# A minibinder on the helix, sheet and proline loop of an Anaeromyxobacter protein

The surface covered by this binder has three parts: a long helix, a proline-rich loop leading into it, and the glycine-rich strands alongside. It belongs to a DGPFAETKE domain-containing protein from Anaeromyxobacter.

Target sequence: MKYLTFMRSSESYRAAPPPQALMEAMGQFIERSFKDGVLADTGGLLPSKDGFRVRLANGKLAVTDGPFSEAKEVIGGWAVIKTATRAEALRVATEFMELHRKHWPGFEGECEVRPIEEYEPAP

The starting binder, 64 residues long: SEYLEKFQKVIRRLYRLYERYRRGEISKEEYRRELRKLMREFREDLGEPMAAALLFLLAYYLHD

Computed backbone of the complex, before any changes:
Amino acid sequence: MKYLTFMRSSESYRAAPPPQALMEAMGQFIERSFKDGVLADTGGLLPSKDGFRVRLANGKLAVTDGPFSEAKEVIGGWAVIKTATRAEALRVATEFMELHRKHWPGFEGECEVRPIEEYEPAP
Amino acid sequence: SEYLEKFQKVIRRLYRLYERYRRGEISKEEYRRELRKLMREFREDLGEPMAAALLFLLAYYLHD
């Protein structure tokens, strides 16, 4: 089963790099997760000020540029993970957040994990 | 592993570069230019999939 994951946090964290120890531990975690076939893909997002939204309402399209100042926390990164069970997906996300707890005292953020519907078109 | 050794070397170089910027020894533009060079060297050394993942990790956590 594949899961789409999102990391939400305050953009105030972008004022400086994270603690070096967190980056080093995260590198080990990413390498292992790729080798185990758990991490299929991942990416970081540029600040929300470089983004935009297109909304359809009442038959009309509206474009709103970032930053998305109404949101206290925004998506800063994403991943696609592949695990045999939901419990394994929870363990992976928990380990990801434990690295932040251990190496970045006072960090606050949220890793949201959503299962991806698997669709295979007929041959 | 070889990837971890190269990654940790990149991280040490990144944080030394950040300290120079924080101290005012280089401009924000110079810092960003040197950071891009560092990431490009890293991709050449490690192959694209792992380098791409680690580069996105830096973008995920780094300031604008």
């Amino acid at each position: 089963m594949k899961y789409l994951t999102f990391m939400r946090s305050s953009e105030s964290y972008r004022a400086a790099p994270p603690p070096q120890a967190l980056m080093e531990a995260m590198g080990q975690f990413i390498e292992r997760s790729f080798k185990d076939g758990v991490l299929a893909d991942t990416g970081g997002l540029l600040p929300s000020k470089d983004g935009f939204r297109v909304r359809l309402a009442n038959g009309k399209l509206a474009v709103t540029d970032g930053p998305f100042s109404e949101a206290k926390e925004v998506i800063g990164g994403w991943a696609v993970i592949k695990t045999a069970t939901r419990a394994e997906a929870l363990r992976v996300a928990t380990e990801f957040m434990e690295l932040h707890r251990k190496h970045w005292p006072g960090f606050e953020g949220e890793c949201e994990v959503r299962p991806i519907e698997e669709y295979e078109p007929a041959p | 592993s070889e990837y971890l050794e190269k990654f940790q070397k990149v991280i040490r170089r990144l944080y030394r570069l950040y300290e120079r910027y924080r101290r005012g020894e280089i401009s924000k533009e110079e810092y960003r230019r040197e950071l891009r060079k560092l990431m490009r060297e890293f991709r050449e050394d490690l192959g694209e999939p792992m380098a791409a993942a680690l580069l996105f990790l830096l973008a995920y956590y780094l300031h604008d």

All structures and binding effects here came from prediction rather than measurement, so they are at best reasonable guesses.

At the start, the binder's first helix lay along target residues Q20 to E31, with binder Y15 reaching the P17–P19 loop. Its third helix met target M23, M26, I30 and the strand at T42–G44, and its tail lay near R14 and P18. Each mutant below was compared with its parent, the best design up to that point. Substitutions are always in the binder, and the residues they contact are the target's.

## The proline loop and the adjoining helix

F7Y+Y15R+L54A+Y61E was predicted to be strongly deleterious. No reliable pose emerged, so its contacts could not be read. In the parent, binder Y15 and Y61 had rested on the target's prolines and M23. Two charged replacements may have suited that nonpolar surface poorly.

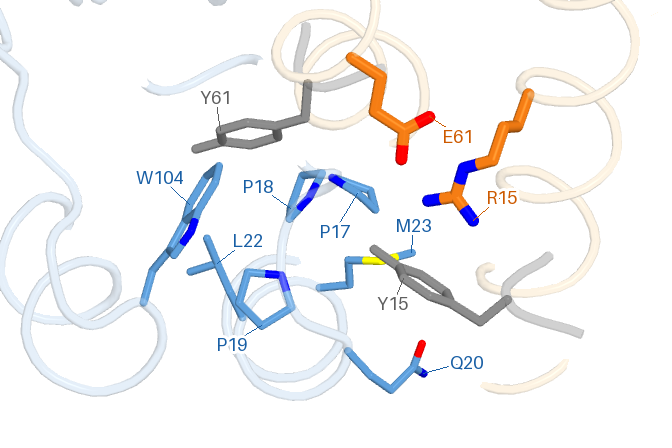
Y61E and Y15R near target P17–Q20, M23 and W104, with old side chains gray, new ones orange and target residues blue. Only one of the repeated predictions is pictured each time, with dashes for its possible hydrogen bonds; a bond that most other predictions lack is treated as absent in the text.

Y3F+K37E+H63F was predicted to be neutral. Binder F3 settled against target E31, but position 37 made no lasting contact and F63 only brushed R14 and P47. The starting design remained the parent.

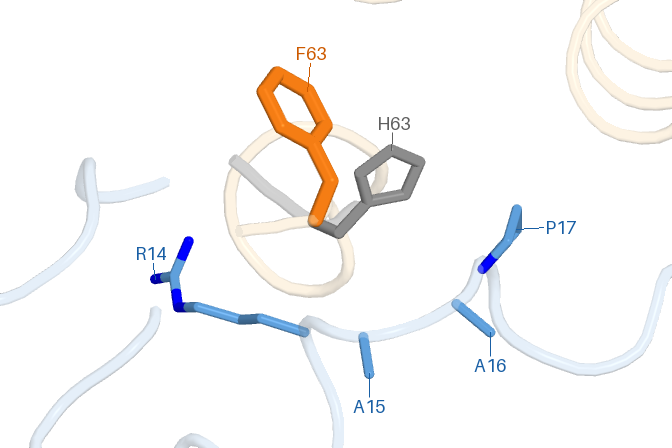
H63F beside target R14, A15, A16 and P17.

Y3F+L4M+F7W+Y61W was predicted to bind more tightly and became the parent. Binder F3, M4 and W7 all lay over target G27, whose lack of a side chain leaves room for bulky neighbors. W7 also reached M26 and hydrogen-bonded to the M23 backbone, which phenylalanine's ring cannot do. W61 gave up the tyrosine's hydrogen bond to target H100 and lay along A16, P17 and P18. Broad rings complement prolines well, though the credit belonged to all four substitutions together.

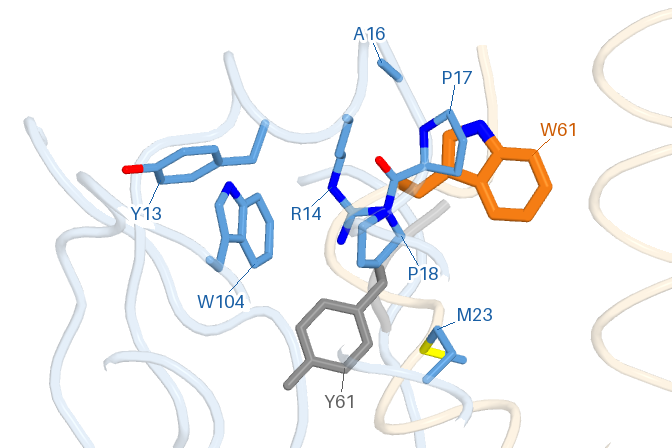
Y61W near target A16, P17, P18 and W104.

F3M+Y15F+M50H brought a predicted loss. Without its hydroxyl, binder F15 lost the hydrogen bond to the target P18 backbone, along with its packing on P18 and P19. M3 no longer covered G27, while H50 still met F34. The hydroxyl may have been what seated the ring against the loop.

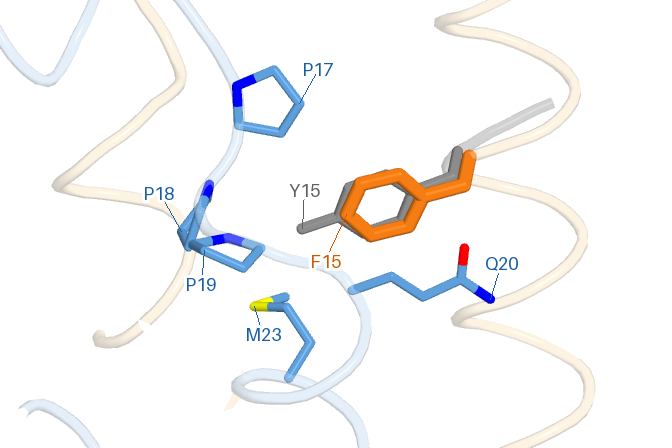
Y15F against target P17–Q20 and M23.

F3G+L57K+A59S+Y60K was inferior by the score. Binder K57 gained a hydrogen bond to target H100 but placed a charge among M23, M26 and F96, a probable cost. K60 lost the tyrosine's contacts with M7, P18 and W104, both it and S59 lost backbone hydrogen bonds to R14, and G3 hardly reached the helix.

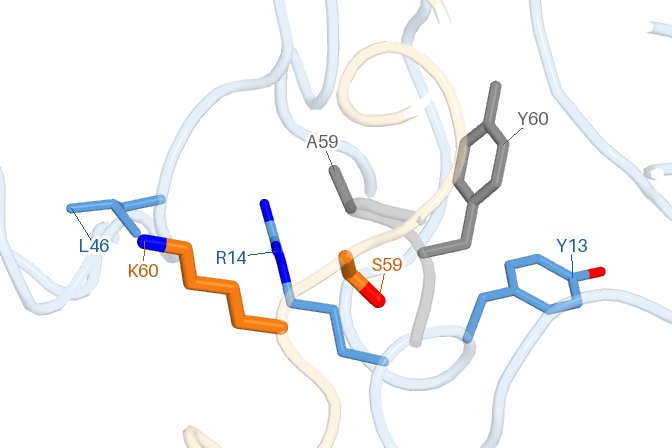
Y60K and A59S near target Y13, R14 and L46, with the old binder overlaid on the new pose.

M4L+W7F+Y18F+W61Y was predicted to diminish binding. It restored three starting residues. Binder F7 lacked the hydrogen bond to target M23 and the reach to M26, L4 left G27, and Y61 missed A16. Although F18 picked up A16, the result supported the value of M4, W7 and W61 as a group.

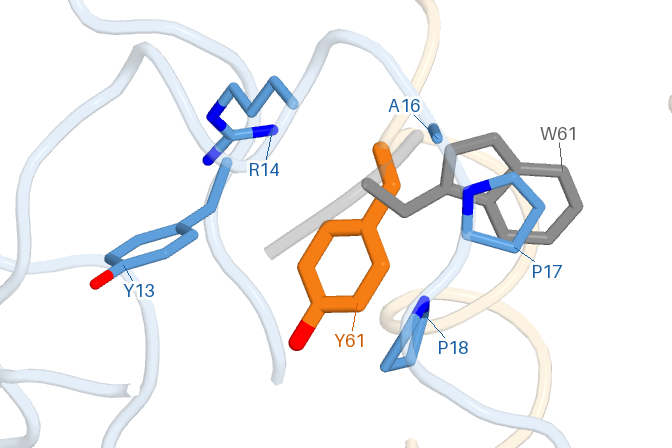
W61Y beside target R14, A16, P17 and P18.

S1K+Y15F+A59I+D64Y was predicted to bind more weakly. Binder I59 extended to target L45 and L46, but Y64 gave up a salt bridge with target K49 and K1 found no partner. F15 again lost its hold on P18 and P19, strengthening the suspicion that the hydroxyl mattered.

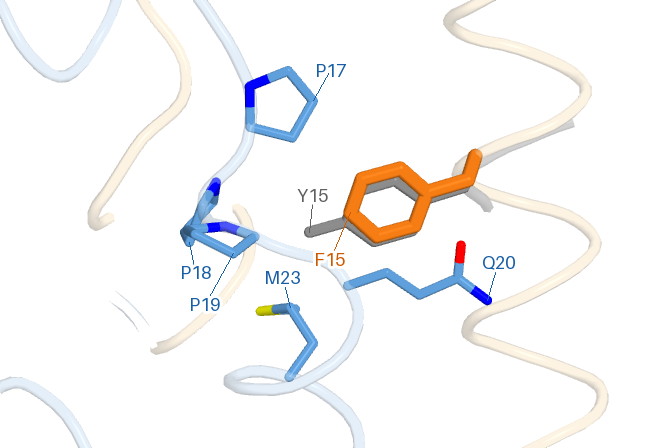
Y15F beside target P17, P18, P19, Q20 and M23.

## The glycine-rich strands

S1K+R12M+A52N+F56E was predicted to be deleterious. Binder F56 had lain over target G43 and G77 and reached M7, W78 and F96. E56 kept only the glycines, and a carboxylate probably fitted this nonpolar hollow badly. N52 still met T42, while positions 1 and 12 remained peripheral.

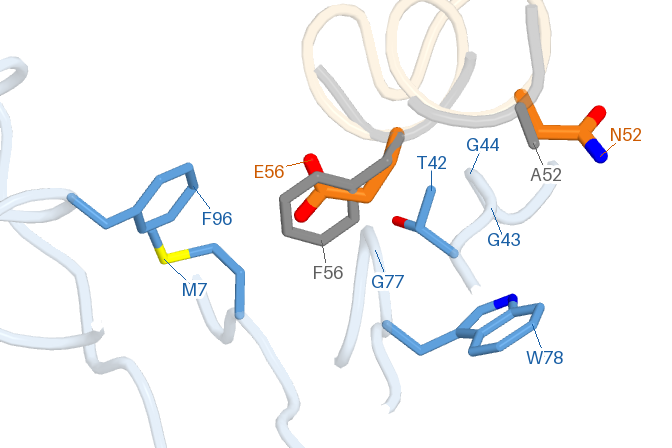
F56E and A52N near target M7, T42–G44, G77, W78 and F96.

S1R+F3L+A53S+F56S also gave a predicted loss. Binder S56 hydrogen-bonded to the target backbone at T42 and G44 but was too short to fill the hollow. S53 shifted from I30 to F34, L3 left G27, and R1 came near the like-charged target K35. The new polar contacts apparently did not repay these costs.

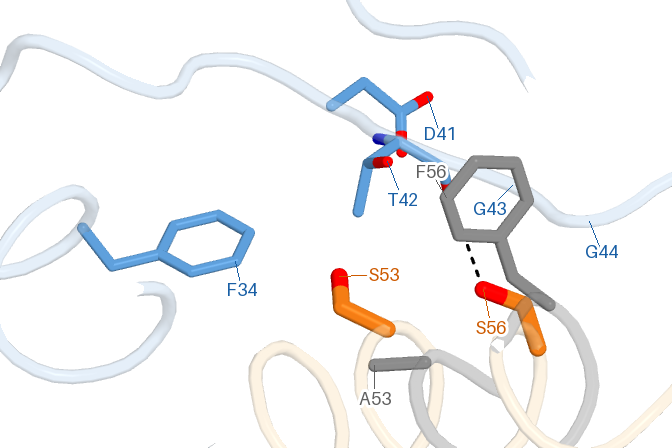
F56S and A53S near target F34 and D41–G44, with the old binder overlaid on the new pose.

F56K+W61D+L62S left predicted binding about unchanged, and the parent stayed. Binder K56 retained target G43, G77 and W78, perhaps because lysine's long hydrocarbon stem could stand in for a ring. S62, like the leucine, had no steady partner. D61 lost the packing on A16–P18, and the contacts did not explain why that cost so little.

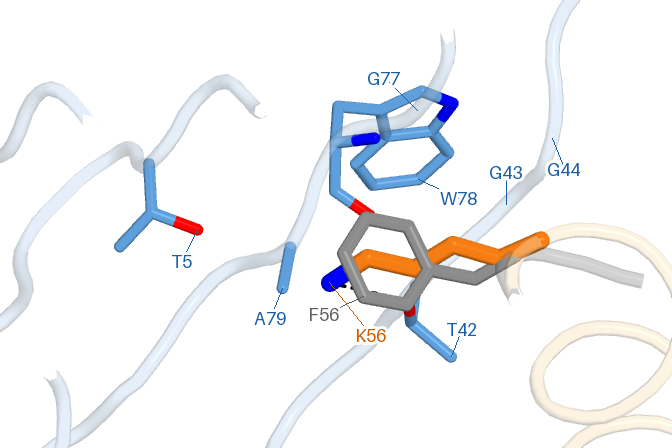
F56K over target T42–G44, G77 and W78.

## The helix face and the binder's tail

W7H+Q8H+Y15S+W61M produced a large predicted loss. Binder H7 kept the hydrogen bond to target M23 but lost M26, while H8 added a bond to E24. S15 and M61 barely grazed the surface their aromatic predecessors had covered. Shrinking three large rings at once probably removed more packing than a hydrogen bond could replace.

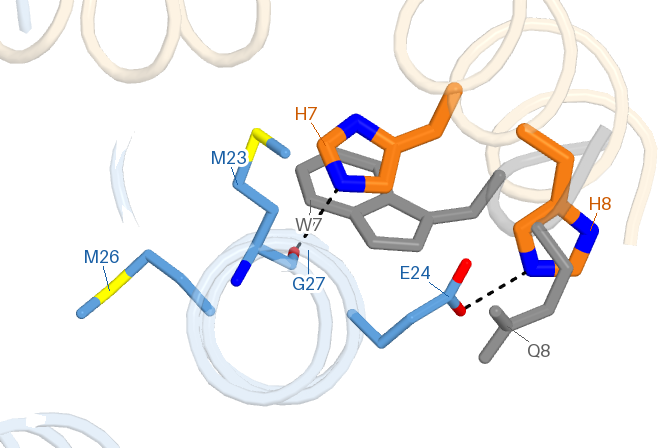
W7H and Q8H against target M23, E24, M26 and G27.

V10T+A52G+D64P scored about level with the parent and was not kept. Binder position 10 stayed off the interface, and G52 loosened the contact with target T42. P64 dropped the salt bridge to target K49, suggesting that this pairing was dispensable.

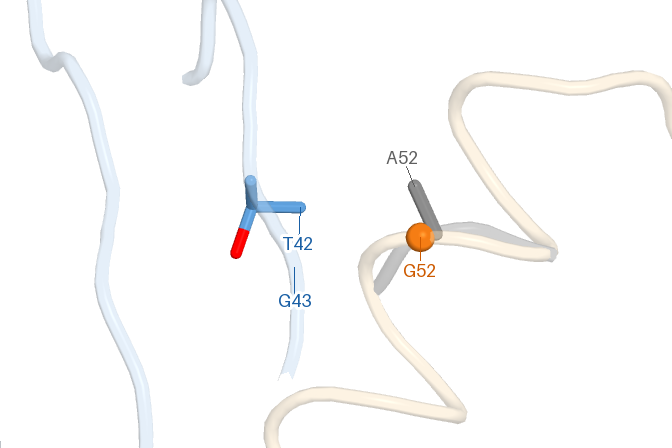
A52G next to target T42 and G43.

F3S+L58Y+H63F was predicted to be neutral and was also set aside. Binder S3 traded packing for a hydrogen bond to target E31. Y58 moved from M23 to L46, and F63 from L46 and P47 to R14–P17. Binder Y15 slid off the prolines at 18 and 19 but gained backbone hydrogen bonds at P19 and Q20, so gains and losses may have canceled.

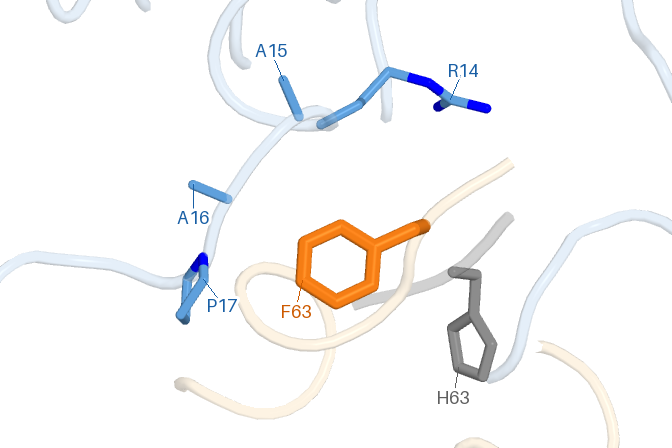
H63F along target R14–P17, with the old binder overlaid on the new pose.

S1F+M4D+R12Y+W61D was inferior by the score. The new rings at binder positions 1 and 12 found no stable contact. D4 lost its packing on target G27 and Q28, and D61 only skimmed the loop. Since W61D had been tolerated earlier, the short acidic D4, facing a helix that carries E24 and E31, was a plausible culprit.

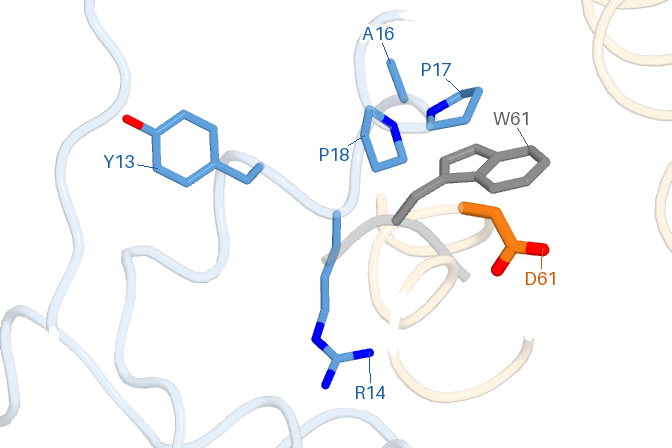
W61D near target R14, A16, P17 and P18.

## The sheet and the helix end around F34

M4V+L54K+F56M+A59R made no clear predicted difference. Binder V4 kept only target Q28, M56 sat loosely by I30, G43 and G44, and neither K54 nor R59 held a contact. The contacts did not explain this tolerance, and the parent was retained.

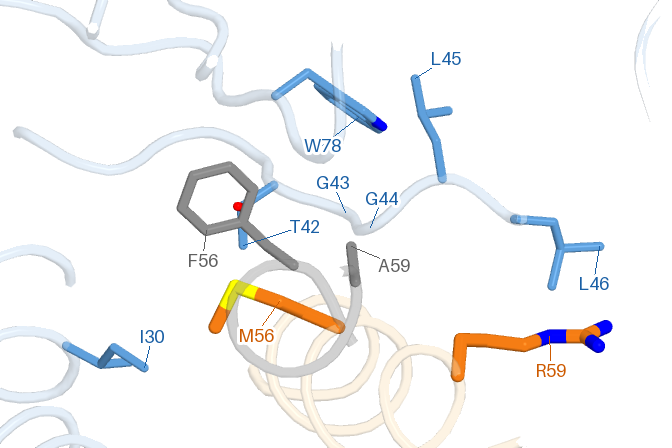
F56M and A59R near target I30, T42–L46 and W78.

M4Q+M50A+F56M was predicted to boost binding and became the parent. Binder Q4 preserved the packing on target G27 and Q28 and added hydrogen bonds to the G27 backbone and to E31. An amide can donate such bonds, whereas methionine cannot. A50 withdrew from F34, which binder A53 now met, and M56 lay on G43, G77 and F96. Q4 offered the most visible explanation, but it was not tested alone.

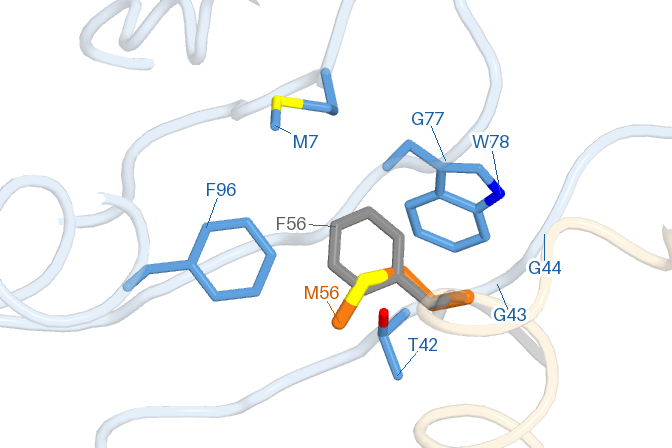
F56M among target M7, G43, G77, W78 and F96.

L35V+P49R+A52G+A59T gave a further predicted gain and was carried forward. Binder R49 kept the proline's contact with target F34 and added a hydrogen bond to the L39 backbone. T59 preserved the backbone bond to R14 while covering G44 as well as G76, and binder F3 also reached F34. V35 lay off the interface and G52 touched only lightly, so positions 49 and 59 seemed the likelier contributors.

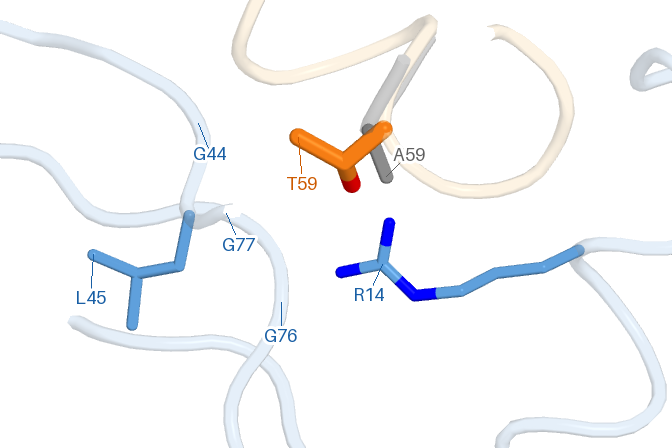
A59T between target R14, G44, L45 and G76.

R49K+T59G+Y60P was predicted to be neutral, leaving the parent in place. Binder K49 still lay on target F34 and bonded to the backbone of A40 instead of L39. G59 lost most of its contact, but P60 kept a backbone hydrogen bond to R14 and met G76. Main-chain pairing may have mattered more here than the tyrosine ring.

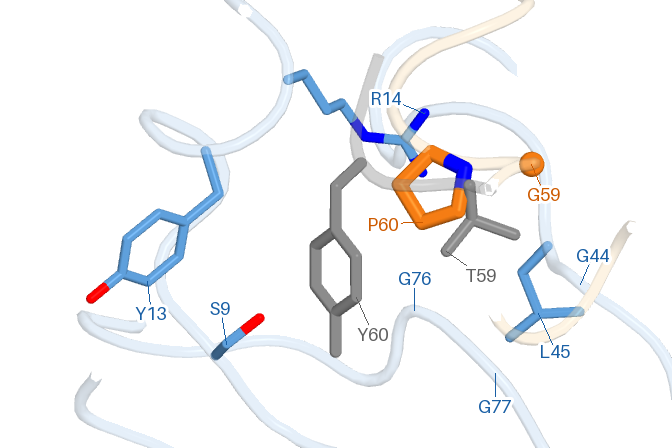
Y60P and T59G near target Y13, R14, G44 and G76.

Y18M+R49L+T59S+H63Y likewise scored about the same as the parent. Binder L49 replaced the hydrogen bond with packing on target L39 and D41 while keeping F34, so a positive charge did not appear essential. M18 still met P17, S59 loosened, and Y63 left L46 and P47.

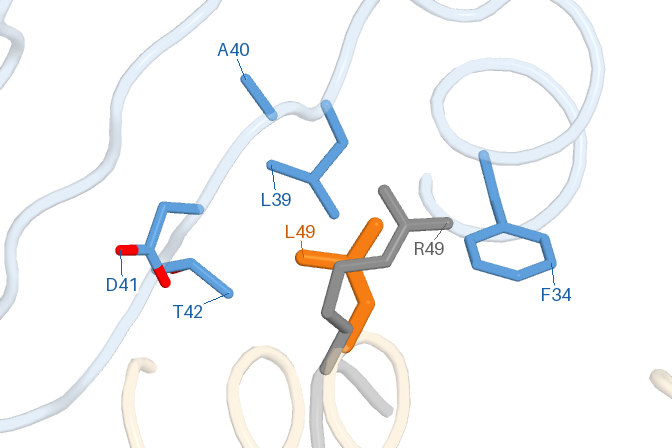
R49L against target F34 and L39–T42.

## The whole interface

The best design overall was the mutant that introduced L35V+P49R+A52G+A59T. It also carried Y3F, L4Q, F7W, M50A, F56M and Y61W relative to the start. It was far superior to the starting binder by the score, and its interface was predicted with confidence.

Final sequence: SEFQEKWQKVIRRLYRLYERYRRGEISKEEYRREVRKLMREFREDLGERAAGALLMLLTYWLHD

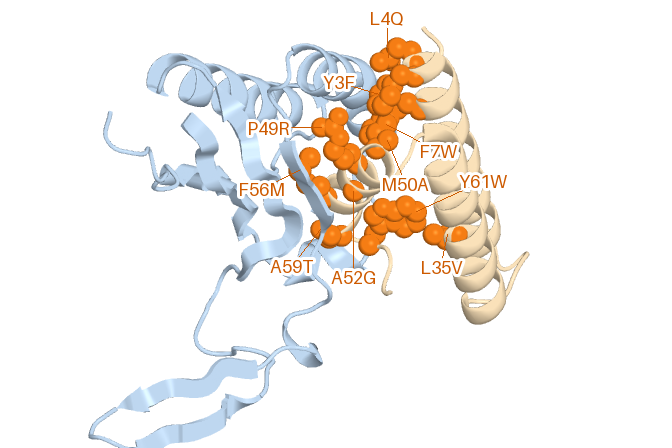
The final complex, with the target pale blue, the binder pale orange and side chains that differ from the start as orange spheres.

Because substitutions came in groups, the preferences at single positions are inferences. Along the target's helix, the predictions favored tryptophan at binder position 7, covering M26 and G27 and bonding to the M23 backbone. They also favored glutamine at 4 for G27 and E31, with phenylalanine at 3 and nonpolar I11 and L57 nearby. At the proline loop they favored tyrosine at binder position 15, since every mutant that replaced it was predicted to bind more weakly. Tryptophan at 61 fitted the same loop but was less clearly required.

Over the target's strands, the predictions favored a long or aromatic side chain at binder position 56 and backbone pairing with R14 around positions 59 and 60. Beside target F34, binder position 49 accepted arginine, lysine or leucine. The changes to avoid, as far as the predictions went, were smaller rings at 7, serine or glutamate at 56, aspartate at 4 and a buried charge at 57.